The target is a bacterial BolA family transcriptional regulator, with this sequence: MDPSKIEKLIKQGLPGCTVDVQTDGQGHYEALVISSEFVGLRSLRRHQLVYQTLDGLVGTDIHALALKTLTPEEQKAAD

The starting antibody Fv, its heavy (HC) and light (LC) chains each numbered sequentially, is: VH: DVQLQESGPGLVKPSQSLSLTCSVTGYSGTSEDPVSWIRQFPGNKLEWMGYIFFDGFTFFNPSLKSRFSITRDTSKNQFFLKLNSVTTEDTATYYCTRIDEELEAMDFWGQGTSVTVSS VL: DIQLTQTTSSLSASLGDRVTISCRASQDISKELNWYQQKPDGTVKLLIYYASNLQSGVPSRFTASGSGRDYSLAISNLEQEDIATYFCQQGFTTEVTFGGGTKLEIK

Predicted structure:
């Protein structure tokens, strides 16, 4: 699946997020999602929010997904 | 009390598929309790293989690529692991675990089942 | 992926001692770190979740702390039943990873 389609779905479900999706071309995807919607949420809940945006793809087009979630403040601290 | 039990063959030949079952008792495999598969190699290294939510949404360790799948049968409180095209490097003790969504931790582990991949 | 390093792979102590086991992450993991105990027979129990919270049923002589990249588990008043290997685990990413383990022996 084209990474830009995955990015579009995530942006539709989490308006205002920054998202970057990469692939090795063999069905493995890595995503970075930065969203203020993650404030006050632990990692598993953040992951669930991102996966809810991809609900139509469960069991179909994504073989492996690695996900990193940050708040905007957490991104600034990592810089 | 929640209990998990792994079962399956202890010996598998290279290039075949490994199939394991995780049976859960004391708690329904409801929508709120994901199940994970972990393996432990000789030398004690632990590797997370993947986990599955009640709705079938799954996360995989990318090192396993397309070889790995998890499925579930909610009516029997069972979860299944399949690993295709095994090699001797897949020799390990395999655990299933429950993830407590509130704790975000694996709060119950099965006893583990030893699998050897050998000719 | 995120690497977790437990620099001490084996530790020997006496009954009644206090020991500390360290775990360092390759990046900030925002306290998304858990500790597990694996007994010699292979059974695994959750000890600590979210860096410092004690799991129900775990003796209060187990404590833990940390933030950012640096985390530790402390065991006070060591007992024979504490003979085990201790693993840290991060869940900051979907690629869950574990530390290499620290084996505790009682001399």
């Amino acid at each position: 699946m084209d990474p830009s389609k995955i990015e579009k779905l995530i942006k539709q479900g989490l308006p205002g997020c920054t998202v970057d999706v990469q692939t090795d071309g063999q069905g493995h995807y890595e995503a970075l999602v930065i969203s203020s919607e993650f404030v006050g949420l632990r990692s598993l809940r953040r992951h669930q929010l991102v996966y809810q945006t991809l609900d139509g793809l469960v069991g179909t087009d994504i073989h492996a997904l690695a996900l990193k979630t940050l708040t905007p403040e957490e991104q600034k601290a990592a810089d | 009390d929640v209990q998990l039990q792994e079962s399956g063959p202890g010996l598998v030949k290279p290039s075949q598929s490994l199939s394991l079952t995780c049976s859960v008792t004391g708690y329904s495999g409801t929508s709120e309790d994901p199940v994970s598969w972990i393996r432990q190699f000789p030398g004690n290294k632990l590797e997370w293989m993947g986990y599955i939510f009640f709705d079938g949404f799954t996360f995989f360790n990318p090192s396993l690529k397309s070889r790995f799948s998890i499925t579930r049968d909610t009516s029997k409180n069972q979860f299944f692991l399949k690993l295709n095209s095994v090699t001797t490097e897949d020799t390990a003790t395999y655990y299933c675990t429950r993830i407590d969504e509130e704790l975000e931790a694996m709060d119950f582990w099965g006893q583990g089942t030893s699998v050897t991949v050998s000719s | 992926d995120i690497q977790l390093t437990q620099t001490t792979s084996s530790l020997s102590a006496s009954l009644g001692d206090r020991v500390t086991i360290s775990c360092r992450a390759s990046q900030d993991i925002s306290k998304e770190l858990n500790w597990y105990q694996q007994k010699p027979d292979g059974t695994v129990k959750l000890l600590i979740y979210y860096a410092s919270n004690l799991q129900s049923g775990v003796p209060s002589r187990f404590t833990a702390s940390g933030s950012g990249r640096d985390y530790s588990l402390a065991i006070s008043n060591l007992e024979q039943e504490d003979i085990a290997t201790y693993f840290c685990q991060q869940g900051f990413t979907t690629e869950v990873t574990f530390g290499g383990g620290t084996k505790l022996e009682i001399k």

Nothing here is measured; every structure and every effect on binding is a computed prediction.

HC Tyr51 in CDR-H2 rests against target Leu44, while HC Glu104 in CDR-H3 touches target Arg42 and Leu44 and hydrogen-bonds to the backbone of Ser43 and Leu44. Should I prioritize a variant with HC Tyr51 to Ile and HC Glu104 to Trp?

No, predicted binding falls far below that of the starting design, which remains the incumbent. No reliable placement on the target emerges. Tryptophan cannot accept hydrogen bonds as glutamate does, but either replacement could be responsible.

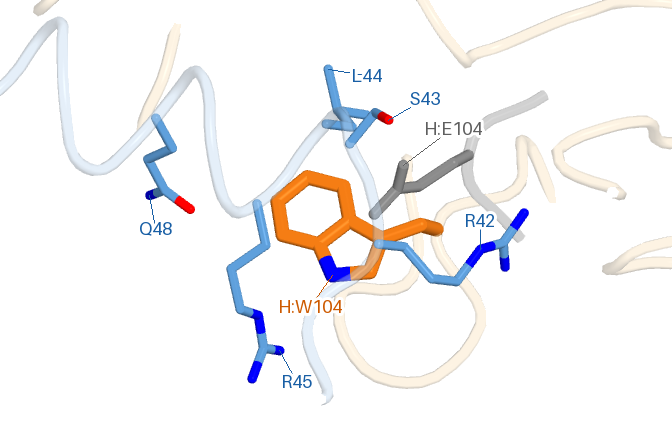
HC Glu104 to Trp, with the old side chain gray, the new one orange and target Arg42, Ser43, Leu44, Arg45 and Gln48 blue. Here and below, any dashes link polar atoms that lie close in one sampled model; the description keeps to bonds found in a majority of the models.

LC Glu32 in CDR-L1 forms a salt bridge with target Arg42 and hydrogen-bonds to both the side chain and backbone of Ser43. What does LC Glu32 to Asp do to target engagement?

Engagement is predicted to weaken. Aspartate keeps the salt bridge and the side-chain bond but loses the backbone bond. HC Glu104 gains a backbone bond with target Arg42, while CDR-L3 loses packing against target His47, Lys68 and Leu70. The shorter acid probably lacks the necessary reach.

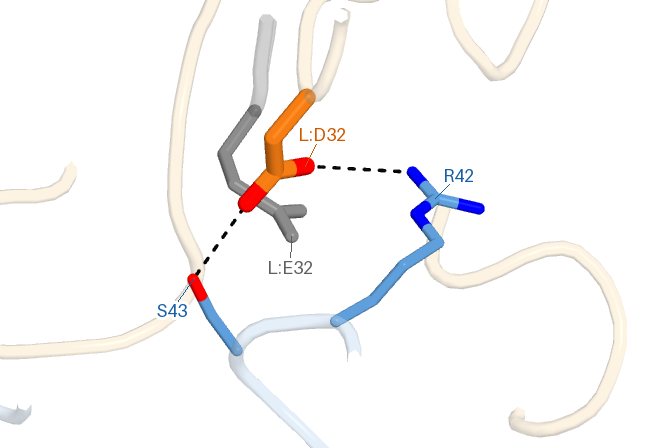
LC Glu32 to Asp, beside target Arg42 and Ser43.

I'm curious about HC Glu104 to Pro, which changes only the glutamate bonded to the backbone of target Ser43 and Leu44. Is the target held more firmly than by the incumbent?

No, the prediction is a looser hold, with no dependable bound structure. Those target residues begin a helix, where exposed backbone NH groups typically welcome a carboxylate. Proline offers none and may also distort the loop.

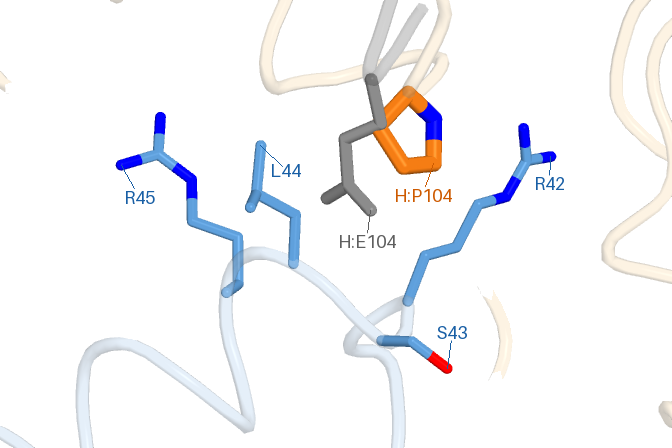
HC Glu104 to Pro, with target Arg42 through Arg45.

Can LC Glu32 to Met, at the acid that pairs with target Arg42 and Ser43, out-bind the incumbent?

No, it is predicted to fall far short, and its position on the target is uncertain. Methionine has similar length but no charge and little hydrogen-bonding ability. Together with the aspartate result, this suggests that both the acid and its reach matter.

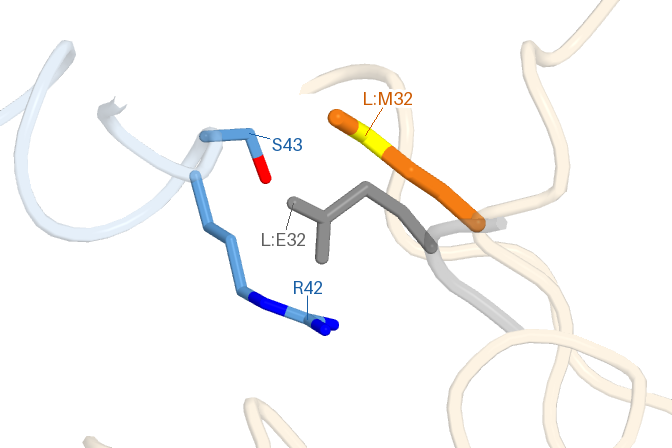
LC Glu32 to Met, near target Arg42 and Ser43.

HC Phe59 in CDR-H2 lies against target His47 and Tyr51, and LC Tyr50 in CDR-L2 against target Arg42. Should I prioritize HC Phe59 to Trp with LC Tyr50 to Trp?

No, binding is expected to fall. The modelled complex is too uncertain to show new contacts. The larger rings may crowd the interface, though their separate effects are unknown.

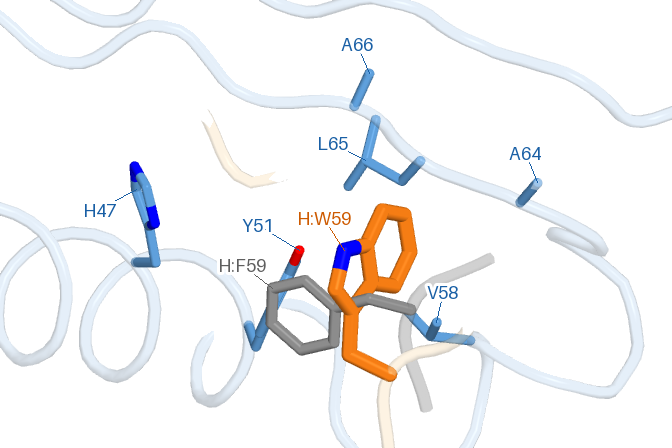
HC Phe59 to Trp, among target His47, Tyr51, Val58, Ala64, Leu65 and Ala66.

In CDR-L3, LC Phe92 touches target Lys68 and Leu70 and hydrogen-bonds through its backbone to His47, while LC Thr93 touches target Lys68. What follows for engagement from LC Phe92 to Gln with LC Thr93 to Ile?

Predicted engagement is much weaker, and no trustworthy binding arrangement appears. Losing the ring that covers the target's strand may hurt, as may the bulkier isoleucine next door.

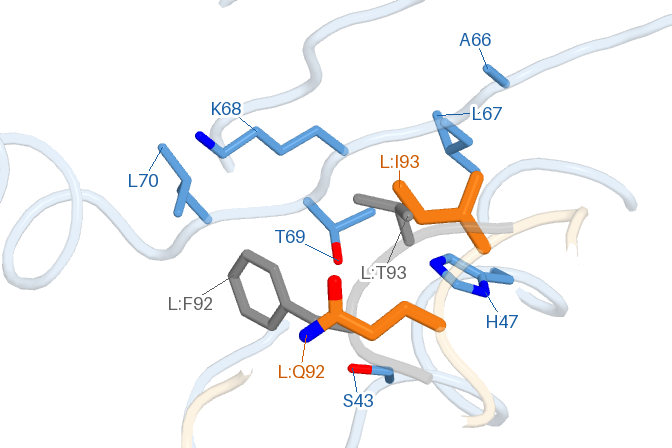
LC Phe92 to Gln and LC Thr93 to Ile, with target Ser43, His47 and Ala66 through Leu70.

LC Gly91 in CDR-L3 only grazes target Ser43 and His47. I wonder, does LC Gly91 to Ala give a firmer hold than the incumbent?

No, the modelled hold is less firm. Alanine gains a backbone hydrogen bond to target Ser43, so the contacts do not explain the loss. The loop may need glycine's flexibility or small size.

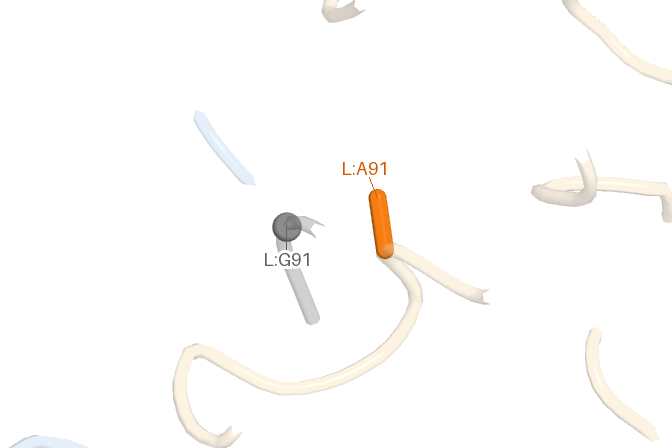
LC Gly91 to Ala, with no target residue close enough to draw.

LC Tyr50 leans on target Arg42, and LC Gly91 sits at the edge of target Ser43 and His47. Can LC Tyr50 to Gln with LC Gly91 to Ser out-bind the incumbent?

No, its predicted binding falls well short, without a credible docked structure. The variant removes an aromatic partner for arginine and adds a side chain where even alanine is unfavorable, so both may contribute.

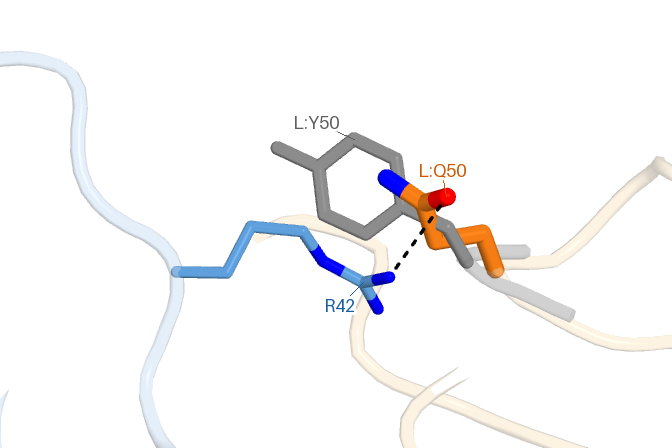
LC Tyr50 to Gln, beside target Arg42.

In CDR-H2, HC Phe57 contacts target Tyr51 and Val58, and HC Phe59 contacts target His47 and Tyr51. Should I prioritize HC Phe57 to Tyr with HC Phe59 to Met?

Yes, predicted binding rises sharply, and this variant becomes the incumbent. HC Tyr57 now meets target Gln52, while HC Met59 keeps the old partners and adds target Gln48. A close approach between HC Asp55 and target Asp55 disappears, as does the packing of HC Glu101 against target Leu44 and LC Phe92 against target Leu70. Flexible methionine may fit the helix better, and separating like charges may help, but neither replacement can be credited alone.

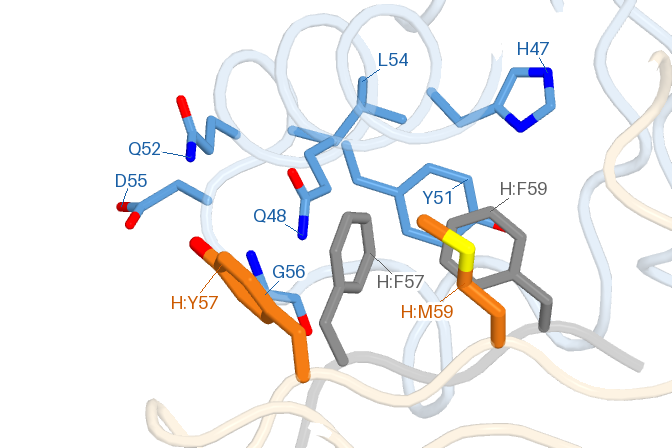
HC Phe59 to Met and HC Phe57 to Tyr, with target His47, Gln48, Tyr51, Gln52, Leu54, Asp55 and Gly56.

HC Phe53 in CDR-H2 sits against target Leu44 and Gln48, and HC Leu103 in CDR-H3 makes a backbone hydrogen bond to target Arg42. How does engagement respond to HC Phe53 to Tyr with HC Leu103 to Arg?

It is predicted to weaken greatly. The tyrosine touches only target Gln48, and the arginine keeps the backbone bond. Lost hydrophobic contact with target Leu44, or added positive charge near target Arg42, could explain the drop.

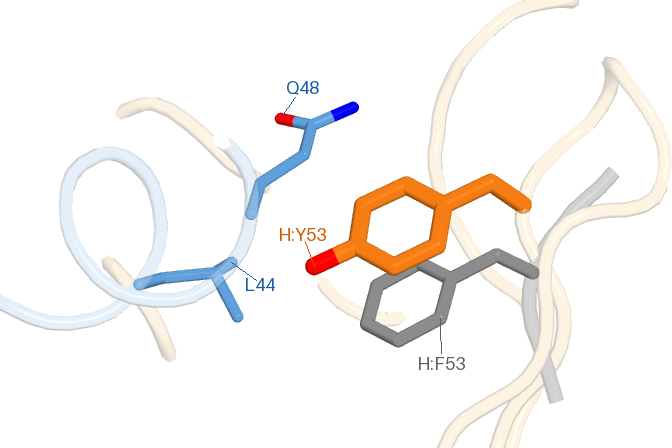
HC Phe53 to Tyr, next to target Leu44 and Gln48.

LC Thr94 in CDR-L3 nestles against target His47 and Leu67, bonding to the Leu67 backbone through both its own backbone and its hydroxyl. I'm curious: does LC Thr94 to Ser hold the target more firmly than the incumbent?

Yes, more firmly in the prediction, and the replacement is carried forward. Serine makes the same contacts, so they do not explain the gain. Perhaps dropping the methyl group eases the fit against the strand.

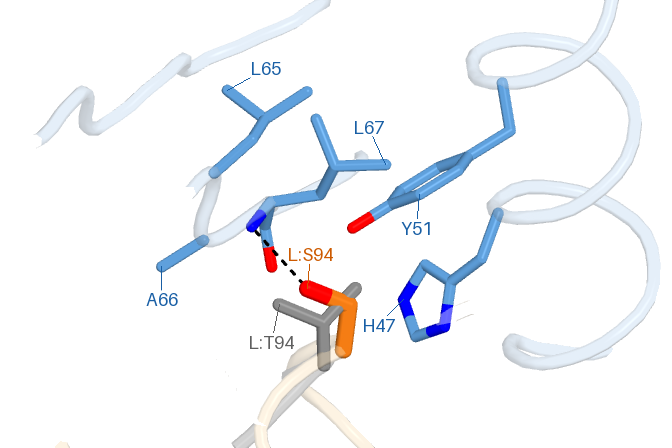
LC Thr94 to Ser, with target His47, Tyr51, Leu65, Ala66 and Leu67.

HC Phe53 now rests on target Gln48, while LC Ser94 touches target His47 and bonds to Leu67. Can HC Phe53 to Ile with LC Ser94 to Thr out-bind the incumbent?

No, it is computed to fall far short. Isoleucine hardly reaches target Gln48, and threonine adds contact with target Tyr51. HC Met59 shifts from target His47 and Gln48 toward Leu65, HC Glu104 loses a bond to the target Arg45 backbone, and LC Glu95 approaches the like-charged target Glu30. Restoring threonine undoes an earlier gain, and losing the ring probably adds to the cost.

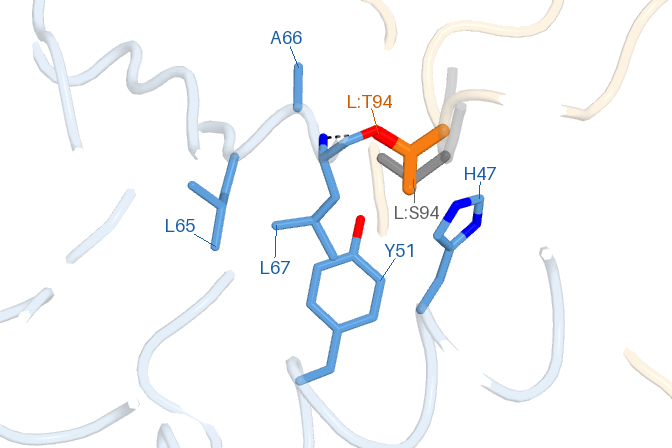
LC Ser94 to Thr, with target His47, Tyr51, Leu65, Ala66 and Leu67.

HC Tyr51 contacts target Leu44, and LC Gly91 just brushes target Ser43 and His47. Should I prioritize HC Tyr51 to Leu with LC Gly91 to Arg?

No, expected binding falls. The leucine scarcely meets target Leu44, which the arginine now touches. Target Gln48 loses its contact with HC Met59 and its hydrogen bond with HC Glu101. The shorter leucine or the bulky arginine may unsettle the fit along the helix.

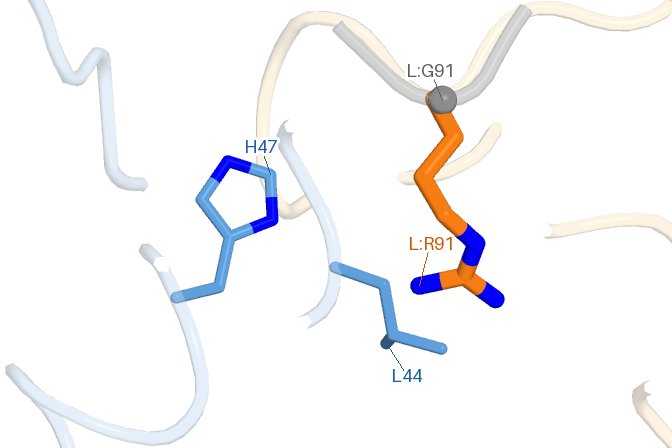
LC Gly91 to Arg, near target Leu44 and His47.

In the incumbent, HC Glu104 touches target Arg42 and Leu44 and hydrogen-bonds to the backbone of Ser43, Leu44 and Arg45. What is the consequence of HC Glu104 to Lys for engagement?

Much weaker engagement is predicted. The antibody binds in a different orientation, with lysine touching only target Leu44. Like tryptophan and proline, lysine cannot cap the start of the helix, and the nearby arginines probably repel it.

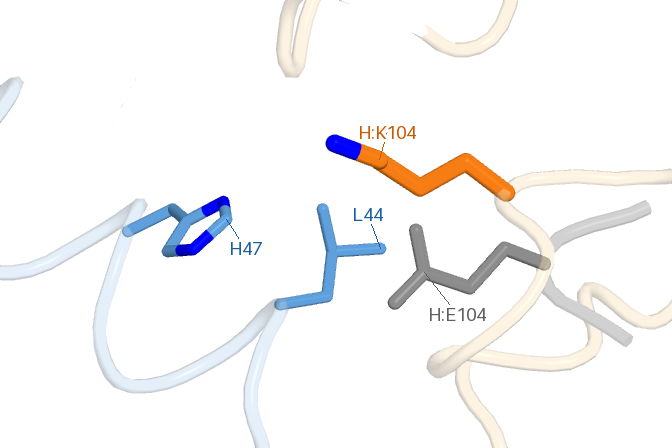
HC Glu104 to Lys, with the old binder laid onto the new pose, beside target Leu44 and His47.

LC Ser30 in CDR-L1 has no consistent target contact, and LC Thr93 now only skims target His47, Leu67 and Lys68. I wonder, does LC Ser30 to Phe with LC Thr93 to Ala hold the target more firmly than the incumbent?

Yes, the predicted hold is firmer, and both replacements are kept. The phenylalanine lies against target Leu70 and Glu74. The alanine and LC Ile2 contact target Lys68, and LC Phe92 regains target Leu70. The ring may extend the hydrophobic patch while alanine lets the loop settle closer, though their contributions are not separated.

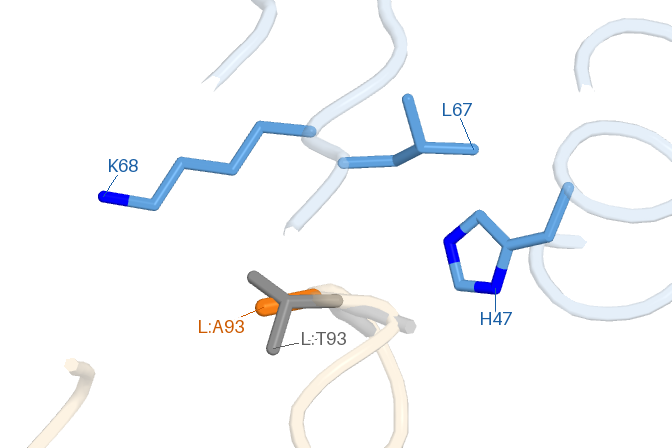
LC Thr93 to Ala, with target His47, Leu67 and Lys68.

The best design overall carries HC Phe57 to Tyr, HC Phe59 to Met, LC Ser30 to Phe, LC Thr93 to Ala and LC Thr94 to Ser. Its interface is confidently modelled, and its predicted binding far exceeds that of the start. Its sequence is: VH: DVQLQESGPGLVKPSQSLSLTCSVTGYSGTSEDPVSWIRQFPGNKLEWMGYIFFDGYTMFNPSLKSRFSITRDTSKNQFFLKLNSVTTEDTATYYCTRIDEELEAMDFWGQGTSVTVSS VL: DIQLTQTTSSLSASLGDRVTISCRASQDIFKELNWYQQKPDGTVKLLIYYASNLQSGVPSRFTASGSGRDYSLAISNLEQEDIATYFCQQGFASEVTFGGGTKLEIK

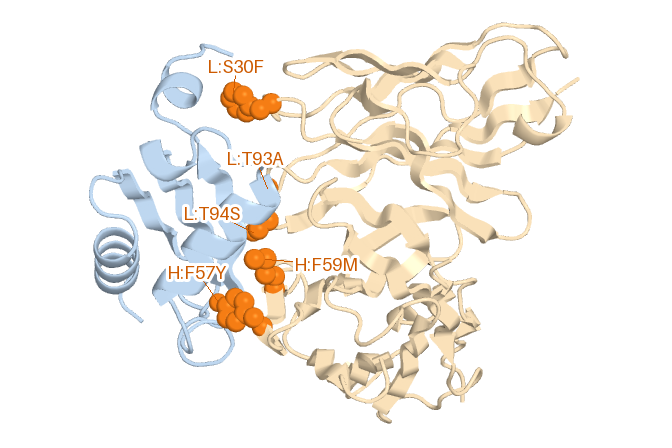
The whole final complex, target pale blue and binder pale orange, with side chains that differ from the start as orange spheres.

The predictions favor glutamates at HC 104 and LC 32, where target Arg42 through Arg45 offer positive charge and hydrogen-bond donors. Along the target helix from Leu44 to Tyr51, they favor keeping HC Tyr51 and Phe53 and pairing HC Tyr57 with Met59. Against target Leu67 through Leu70, they favor a small hydroxyl at LC 94 and, on evidence from paired replacements, alanine at LC 93 and aromatic rings at LC 30 and 92. LC Gly91 and LC Tyr50 appear best left alone. The predictions argue against shortening the acid at LC 32, removing either glutamate's charge, giving LC 91 a side chain, or bringing positive charge near target Arg42.